Biochemist: An exposed tryptophan sits beside an aromatic patch on our target, cold shock protein CspA from Rhodobacterales. The target reads: MPSGTVKWFNTTKGYGFIEPDEGGKDVFVHISQVERSGLTGLSDNMKVGYELTEGRDGRQMAGDIRPL

The starting antibody Fv reads: VH: QVQLLESGGKLVKPGGSLRLSCAASGFTFSDYGMIWIRQAPGKGLEWISYIQPILGYAIYADSLMGRFTISRDNAKNSLYLQMNSLRTEDTAVYYCARKDVGPDPDTDEVINYLHWGQGTLVTVSS VL: DIVMTQSPLSLPVTPGEPASISCRSSQSLLDGRGKQDLEWYLQKPGQSPQLLIYLASNRFSGVPDRFSGSGSGTDFTLKISRVEAEDAGVYYCMQNLQIPYTFGGGTKVEIK

Co-folded model of the target and the binder:
């Protein structure tokens, strides 16, 4: 189960990034995935669980986001 | 293919109301934030409003707050702009736009831009 | 609001000649991640605007390499190395650093 820390998120830009606990490249998160997870936004430094999902261009992004 | 088609523009008198529609096709509408932008004849571009993909929270240009309302119906793949108390300076082509945000596969940058519709002309005149 | 100022307002160009368009912002467009939140759009006659350049200098997919963007902070430039007839239209810069998103006044490029 992937988990990480929200590095940055901005609702008007419509995206942010999660720093994975296991290391590696930061994970892109789109506002629509945040909203589908039942959240209005993400806060900097928030601890989250998430799943990797496929974006519109076939690239991975975070989905199923839950506060930890 | 991505398509955005605005409709409902017409001649209205000052003080009148008008509702614009934007029909979306060729993509999952609920994945995207949406924007209205206008262009007065022979003039530049002016951002009007933004609406979030799912929860529908909206942000407006200060000069238009209280007169215009953006809304969306994700089941109908449609974006709307309700315009009230219209003035002659509201005469413009009105564009809807899809806010495209995602990782660029070639540059590791986040690509963030607007995909524009065709526009619909609103004329406010006596 | 961030004011965006373009110059020149009108730019007649002979085919094959270079063109240069200036855009200045009333405050820095550098965001918290070190990126310049500045885009260039072209509105060809009878068409809606289309993206040319994002993040001040990155060409959008399918845009010919004769287009280049540069600049940082408050001072940005779009260059066309050899103008072609299809490049005619109105060019706009746009900042997307903060709401309200704002546009330059436009530069009309005319082909002679």
């Amino acid at each position: 189960m992937p988990s990480g820390t929200v590095k940055w998120f901005n609702t008007t830009k419509g995206y942010g990034f999660i720093e994975p606990d296991e290391g590696g490249k930061d994970v892109f998160v789109h506002i629509s995935q945040v909203e589908r997870s039942g959240l209005t936004g993400l806060s900097d430094n928030m601890k989250v669980g998430y799943e990797l999902t496929e974006g519109r261009d076939g690239r991975q992004m975070a989905g199923d986001i839950r506060p930890l | 293919q991505v398509q955005l088609l605005e409709s409902g523009g017409k001649l209205v008198k000052p003080g009148g109301s008008l509702r614009l529609s934007c029909a979306a096709s060729g993509f999952t509408f609920s994945d995207y934030g949406m924007i209205w932008i206008r262009q007065a004849p022979g003039k530049g571009l002016e951002w009007i409003s933004y609406i979030q993909p799912i929860l529908g929270y909206a942000i407006y240009a200060d000069s238009l707050m209280g007169r215009f309302t953006i809304s969306r119906d994700n089941a109908k793949n449609s974006l709307y702009l309700q315009m009230n108390s219209l003035r002659t300076e509201d005469t413009a082509v009105y564009y809807c736009a899809r806010k495209d945000v995602g990782p660029d596969p070639d540059t590791d940058e986040v690509i963030n831009y607007l995909h524009w519709g065709q526009g619909t002309l609103v004329t406010v005149s006596s | 609001d961030i004011v965006m100022t373009q110059s020149p307002l009108s730019l007649p160009v002979t085919p094959g000649e270079p063109a240069s368009i200036s855009c200045r912002s009333s405050q820095s467009l550098l965001d918290g991640r070190g990126k310049q939140d500045l885009e260039w759009y072209l509105q060809k006659p009878g068409q809606s605007p289309q993206l040319l350049i994002y993040l001040a200098s990155n060409r959008f997919s399918g845009v010919p390499d004769r287009f280049s963007g540069s600049g940082s902070g408050t001072d940005f430039t779009l260059k066309i190395s050899r103008v072609e007839a299809e490049d005619a239209g109105v060019y706009y810069c746009m900042q997307n650093l903060q709401i309200p998103y704002t546009f330059g006044g436009g530069t009309k490029v005319e082909i002679k």

Structural biologist: Every structure and binding outcome here is computed, not measured. Numbering runs sequentially along each chain; residues marked heavy or light are the binder's, and the rest are the target's.

Biochemist: Is heavy Ser30Asp + heavy Ile54Arg + heavy Asp108Trp a stronger or weaker candidate?

Structural biologist: Far weaker, by prediction. Originally heavy Ser30 hydrogen-bonds to Arg36, heavy Ile54 lies against helical Glu35 and Arg36, and heavy Asp108 pairs with Lys25. The mutant has no reliable placement, so blame cannot be assigned.

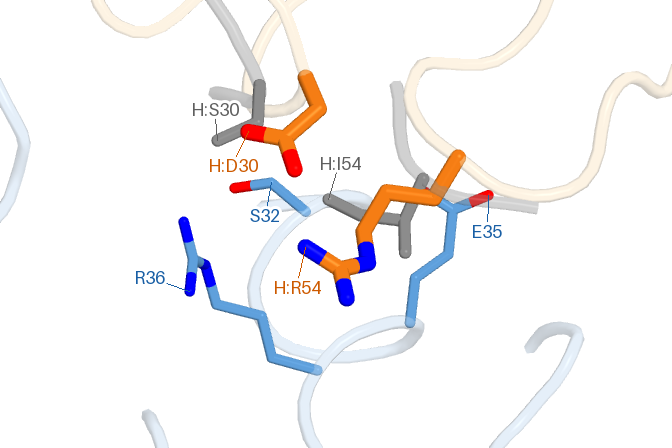
Heavy Ile54Arg and heavy Ser30Asp near Glu35 and Arg36, with old side chains gray, new ones orange and target residues blue. Here and below, any dashes link polar atoms that lie close in one sampled model; the description keeps to bonds found in a majority of the models.

Biochemist: How does heavy Ser30Pro + heavy Gly102Asp + light Arg33Tyr compare with the running best?

Structural biologist: Its predicted affinity is similar, so the start stays. Heavy Pro30 gives up the hydrogen bonds to Arg36, while heavy Asp102 gains a salt bridge to Arg56, perhaps compensating. Light Tyr33 keeps the Trp8 contact and adds Lys13.

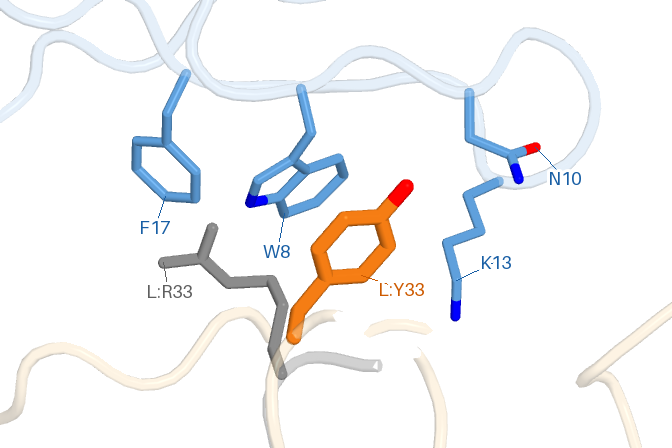
Light Arg33Tyr near Trp8, Lys13 and Phe17.

Biochemist: Would heavy Tyr32Lys + light Asn96His + light Tyr101Gly help or hurt?

Structural biologist: Hurt, the prediction says. Heavy Tyr32 in CDR-H1 hydrogen-bonds to Arg56, whereas lysine puts a positive charge beside it. The CDR-L3 edits also remove hydrogen bonds to Lys13 and the Thr12 backbone. Any of these could contribute.

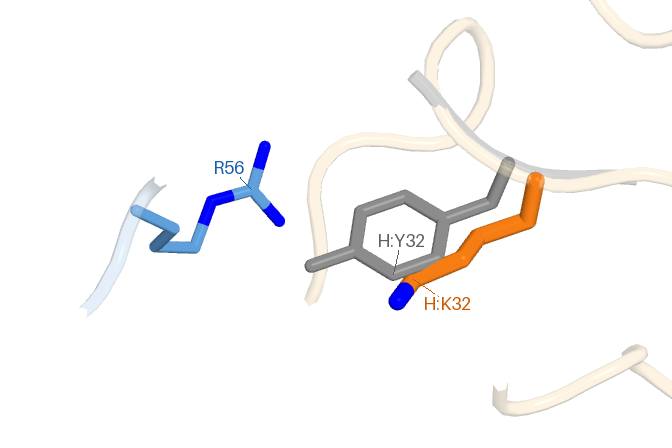
Heavy Tyr32Lys beside Arg56.

Biochemist: Does heavy Pro53Trp + heavy Ile54Val + heavy Tyr57Arg weaken binding?

Structural biologist: Yes, predicted binding falls sharply. These CDR-H2 residues normally cover Ile31, Ser32, Glu35, Arg36 and Thr40. Tryptophan may be too large for the proline's place against the helix, but the mutant's position is too uncertain to tell.

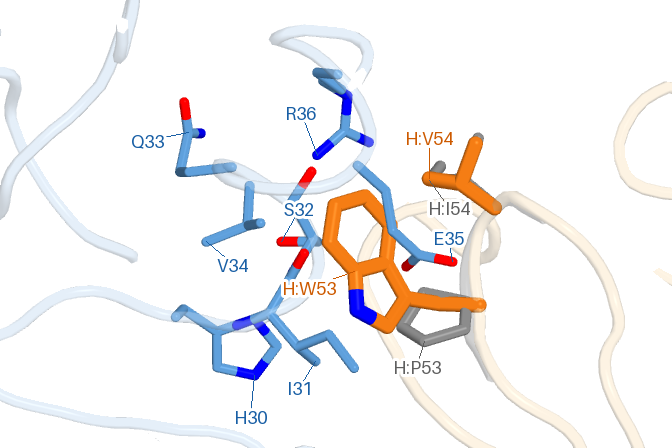
Heavy Pro53Trp and heavy Ile54Val, laid onto the earlier design's pose, near Ile31, Ser32 and Glu35.

Biochemist: Is heavy Leu55Phe + heavy Asp104Pro + light Leu97Ile beneficial?

Structural biologist: No, it is predicted to be inconsequential. Heavy Phe55 keeps the backbone hydrogen bond to Glu35 and spreads onto Gly38 and Leu39, without net reward. The other two positions only graze the target, before and after.

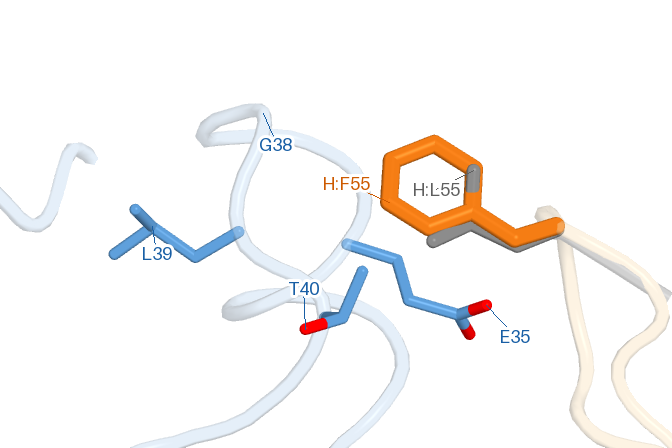
Heavy Leu55Phe near Glu35, Gly38, Leu39 and Thr40.

Biochemist: Suppose we introduce heavy Pro53Gln + light Asn96Arg + light Leu97Val. What happens?

Structural biologist: Predicted binding weakens greatly, with no dependable pose. Heavy Pro53's compact ring, which rests on Ile31 and Ser32, is gone again. Replacing light Asn96, a hydrogen-bond partner of Lys13, with arginine might also introduce repulsion.

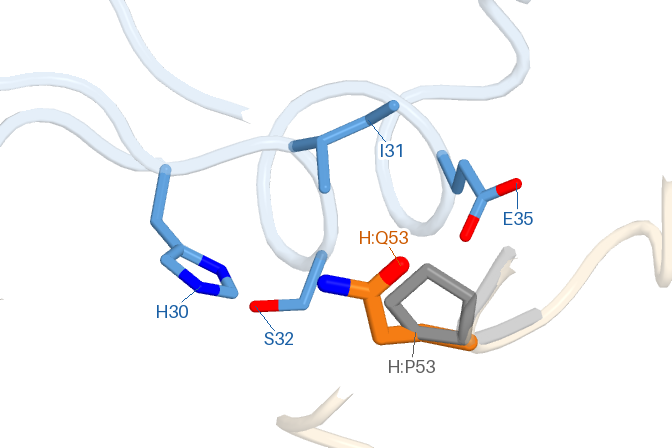
Heavy Pro53Gln near Ile31 and Ser32.

Biochemist: Is heavy Ile54His + heavy Leu55Asn + light Ile99Thr a stronger or weaker candidate?

Structural biologist: Weaker, as modelled. Hydrophobic side chains that cover Glu35, Arg36, Thr40 and Thr12 all become more polar. Lost packing is plausible, though the new contacts cannot be trusted.

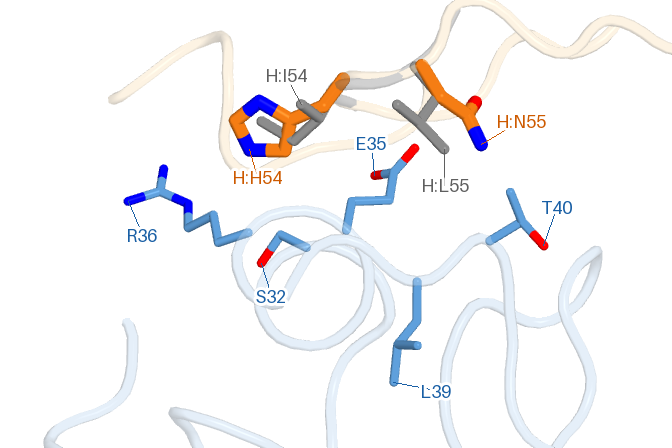
Heavy Ile54His and heavy Leu55Asn near Glu35, Arg36 and Thr40.

Biochemist: How does heavy Gly56Asn + heavy Val101Trp + heavy Val110Leu compare?

Structural biologist: Its predicted affinity falls short. Both CDR-H3 valines sit on the aromatic patch. Heavy Trp101 reaches His30 and Arg56 but leaves Tyr15, and heavy Leu110 loses Tyr15 and Phe17. Uncovering those rings may be the cost; heavy Asn56 makes no lasting contact.

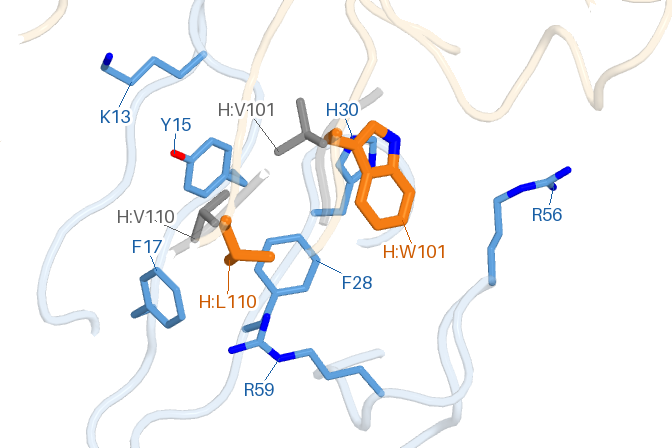
Heavy Val101Trp and heavy Val110Leu near Tyr15, Phe17, Phe28 and His30.

Biochemist: Would heavy Val101Ile + heavy Pro103Tyr + light Ile99Met help or hurt?

Structural biologist: Help, by prediction, making this the running best. Heavy Ile101 keeps Tyr15 and Phe28 while adding Gly14 and His30. Heavy Tyr103 keeps Phe28, adds Phe17 and hydrogen-bonds to Arg59 through the backbone. Light Met99 stays on Thr12. Fuller coverage of the aromatic patch probably helps, though no edit is isolated.

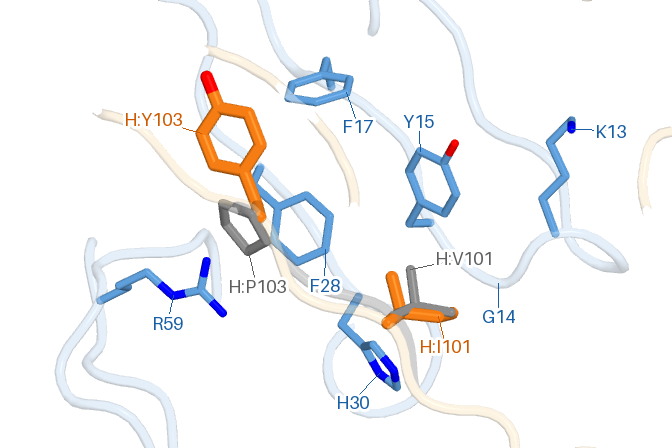
Heavy Val101Ile and heavy Pro103Tyr near Tyr15, Phe17, Phe28 and His30.

Biochemist: On that background, does heavy Asp31Pro + heavy Leu55Phe + heavy Pro105Asp weaken binding?

Structural biologist: Yes, in the prediction. Heavy Asp31's salt bridge to Arg36 disappears, along with heavy Ser30's hydrogen bonds there, which seems the likeliest cause. Heavy Phe55 spreads as before, and heavy Asp105 keeps a backbone bond to Lys25 but loses the packing against Arg59.

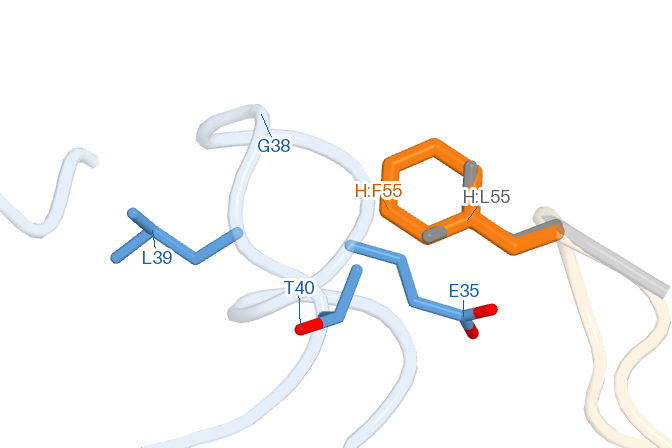
Heavy Leu55Phe beside Glu35, Leu39 and Thr40.

Biochemist: Is heavy Pro53Lys + heavy Gly102Ala + light Arg33Gly beneficial?

Structural biologist: No, it is predicted to be highly detrimental, and no convincing complex emerges. Glycine removes the side chain lying on Trp8 and Phe17, while heavy Gly102 has no stable contact to lose. Replacing heavy Pro53 again accompanies a large drop, suggesting that its shape matters.

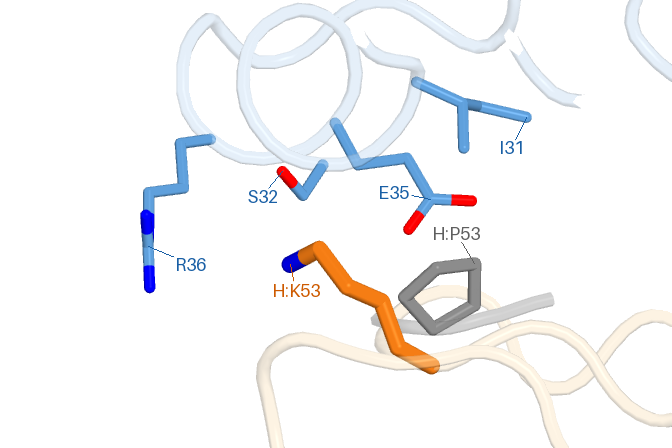
Heavy Pro53Lys near Ile31, Ser32 and Glu35.

Biochemist: Suppose we introduce heavy Asp104Asn + light Asp31Asn + light Gly32Lys?

Structural biologist: Predicted binding improves, and this becomes the running best. Heavy Asn104 now settles against Arg59, and light Lys32 in CDR-L1 lies on Trp8, which glycine missed. Light Asn31 is out of contact. Light Arg33 also packs against Asp26, despite approaching positive Lys7. The added packing may explain the gain.

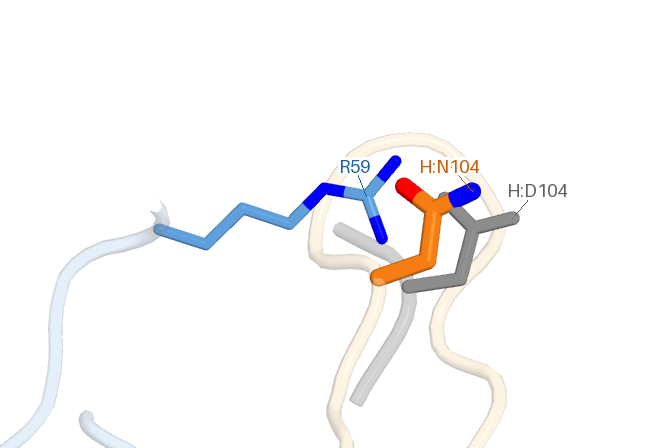
Heavy Asp104Asn beside Arg59.

Biochemist: Is heavy Gly102Phe + light Arg33Tyr + light Asp37Asn stronger or weaker?

Structural biologist: Far weaker, as computed. Heavy Phe102 gains Asp57 and Arg59, but two salt bridges go: light Arg33 to Asp26, and light Asp37 to Lys13. Light Tyr33 keeps Trp8 but loses Phe17. That tyrosine appeared earlier without net harm, so the background or its companion edits probably matter.

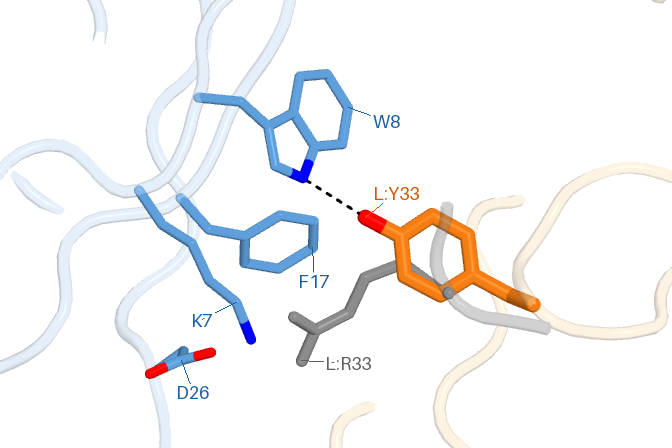
Light Arg33Tyr near Trp8, Phe17 and Asp26.

Biochemist: How does heavy Tyr50Asn + light Lys32Phe + light Arg33Lys compare?

Structural biologist: It closely matches the running best in predicted affinity and does not replace it. Light Lys33 retains the Asp26 salt bridge but leaves Trp8, which light Phe32 covers along with Lys7 and Phe17. Charge pairing and ring coverage thus survive. Heavy position 50 remains peripheral.

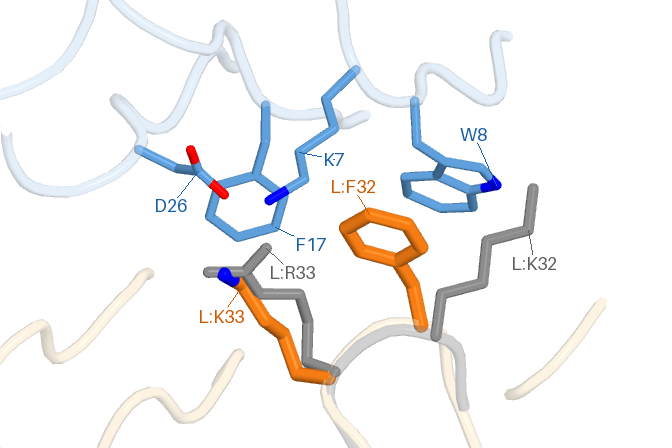
Light Arg33Lys and light Lys32Phe near Lys7, Trp8, Phe17 and Asp26.

Biochemist: Would heavy Leu55Ile + heavy Asn104Asp + heavy Asn112Pro help or hurt?

Structural biologist: Hurt, by prediction, even though heavy Asp104 forms a salt bridge to Arg59. Heavy Ile55 keeps the leucine's contacts, and heavy Pro112 loses only a glancing touch on Tyr15. Those contacts explain little; light Arg33's separation from Asp26 may matter more.

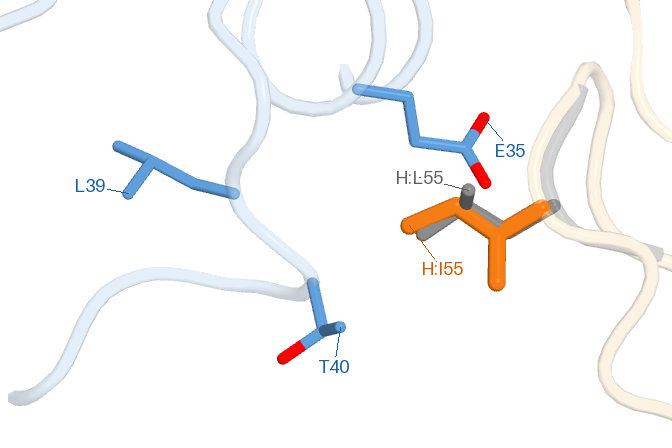
Heavy Leu55Ile near Glu35, Leu39 and Thr40.

Biochemist: Does heavy Gln52Ser + heavy Tyr57Arg + heavy Pro105Asp weaken binding?

Structural biologist: No, predicted binding strengthens, and these edits are kept. Heavy Ser52 trades packing on Ile31 for a hydrogen bond to Glu35, and heavy Arg57 stays on Thr40. Heavy Asp105 keeps its bond to Lys25 and this time pairs with Arg59. The new polar contacts plausibly help, but the last two edits also appeared in weaker mutants, so context matters.

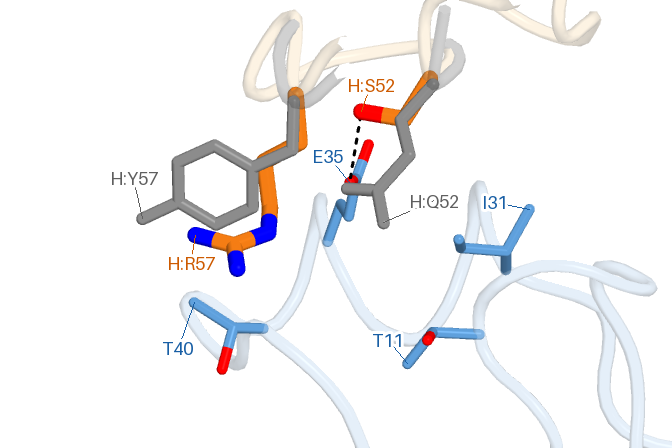
Heavy Gln52Ser and heavy Tyr57Arg near Ile31, Glu35 and Thr40.

Biochemist: Which design is best overall?

Structural biologist: That last mutant, which combines all three accepted sets of edits. Its modelled interface is confident, and its predicted binding far exceeds the start's. It reads: VH: QVQLLESGGKLVKPGGSLRLSCAASGFTFSDYGMIWIRQAPGKGLEWISYISPILGRAIYADSLMGRFTISRDNAKNSLYLQMNSLRTEDTAVYYCARKDIGYNDDTDEVINYLHWGQGTLVTVSS VL: DIVMTQSPLSLPVTPGEPASISCRSSQSLLNKRGKQDLEWYLQKPGQSPQLLIYLASNRFSGVPDRFSGSGSGTDFTLKISRVEAEDAGVYYCMQNLQMPYTFGGGTKVEIK

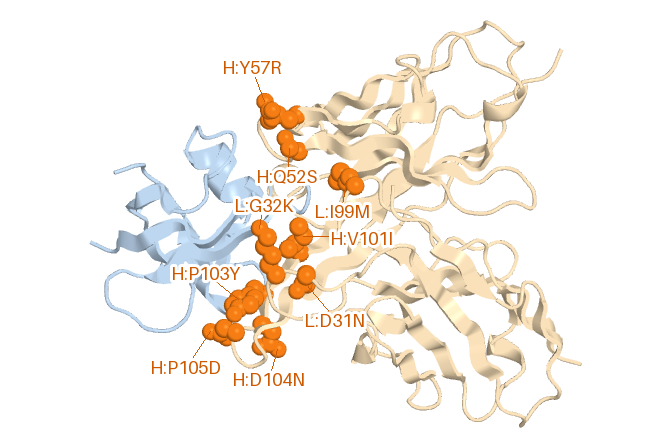
The final complex, with target pale blue, binder pale orange and side chains that differ from the start as orange spheres.

Biochemist: So what does this target want?

Structural biologist: The predictions favor hydrophobic coverage of Tyr15, Phe17 and Phe28, supplied by heavy Ile101, Tyr103 and Val110. On Trp8 they accept a long or aromatic side chain at light position 32, with a positive residue at light 33 reaching Asp26. Against the helix, they favor heavy Pro53 and Ile54, a hydrophobic residue at heavy 55, and heavy Ser52 bonding to Glu35.

The basic rim suits acidic or hydrogen-bonding partners: heavy Asp31 for Arg36, light Asp37 for Lys13, heavy Tyr32 for Arg56, and heavy Asn104, Asp105 and Asp106 for Arg59. Since edits always come in groups, individual assignments remain inferences. The predictions argue against replacing heavy Pro53, putting positive charge beside Arg56, stripping the salt bridges to Arg36 or Lys13, and adding bulk that uncovers Tyr15.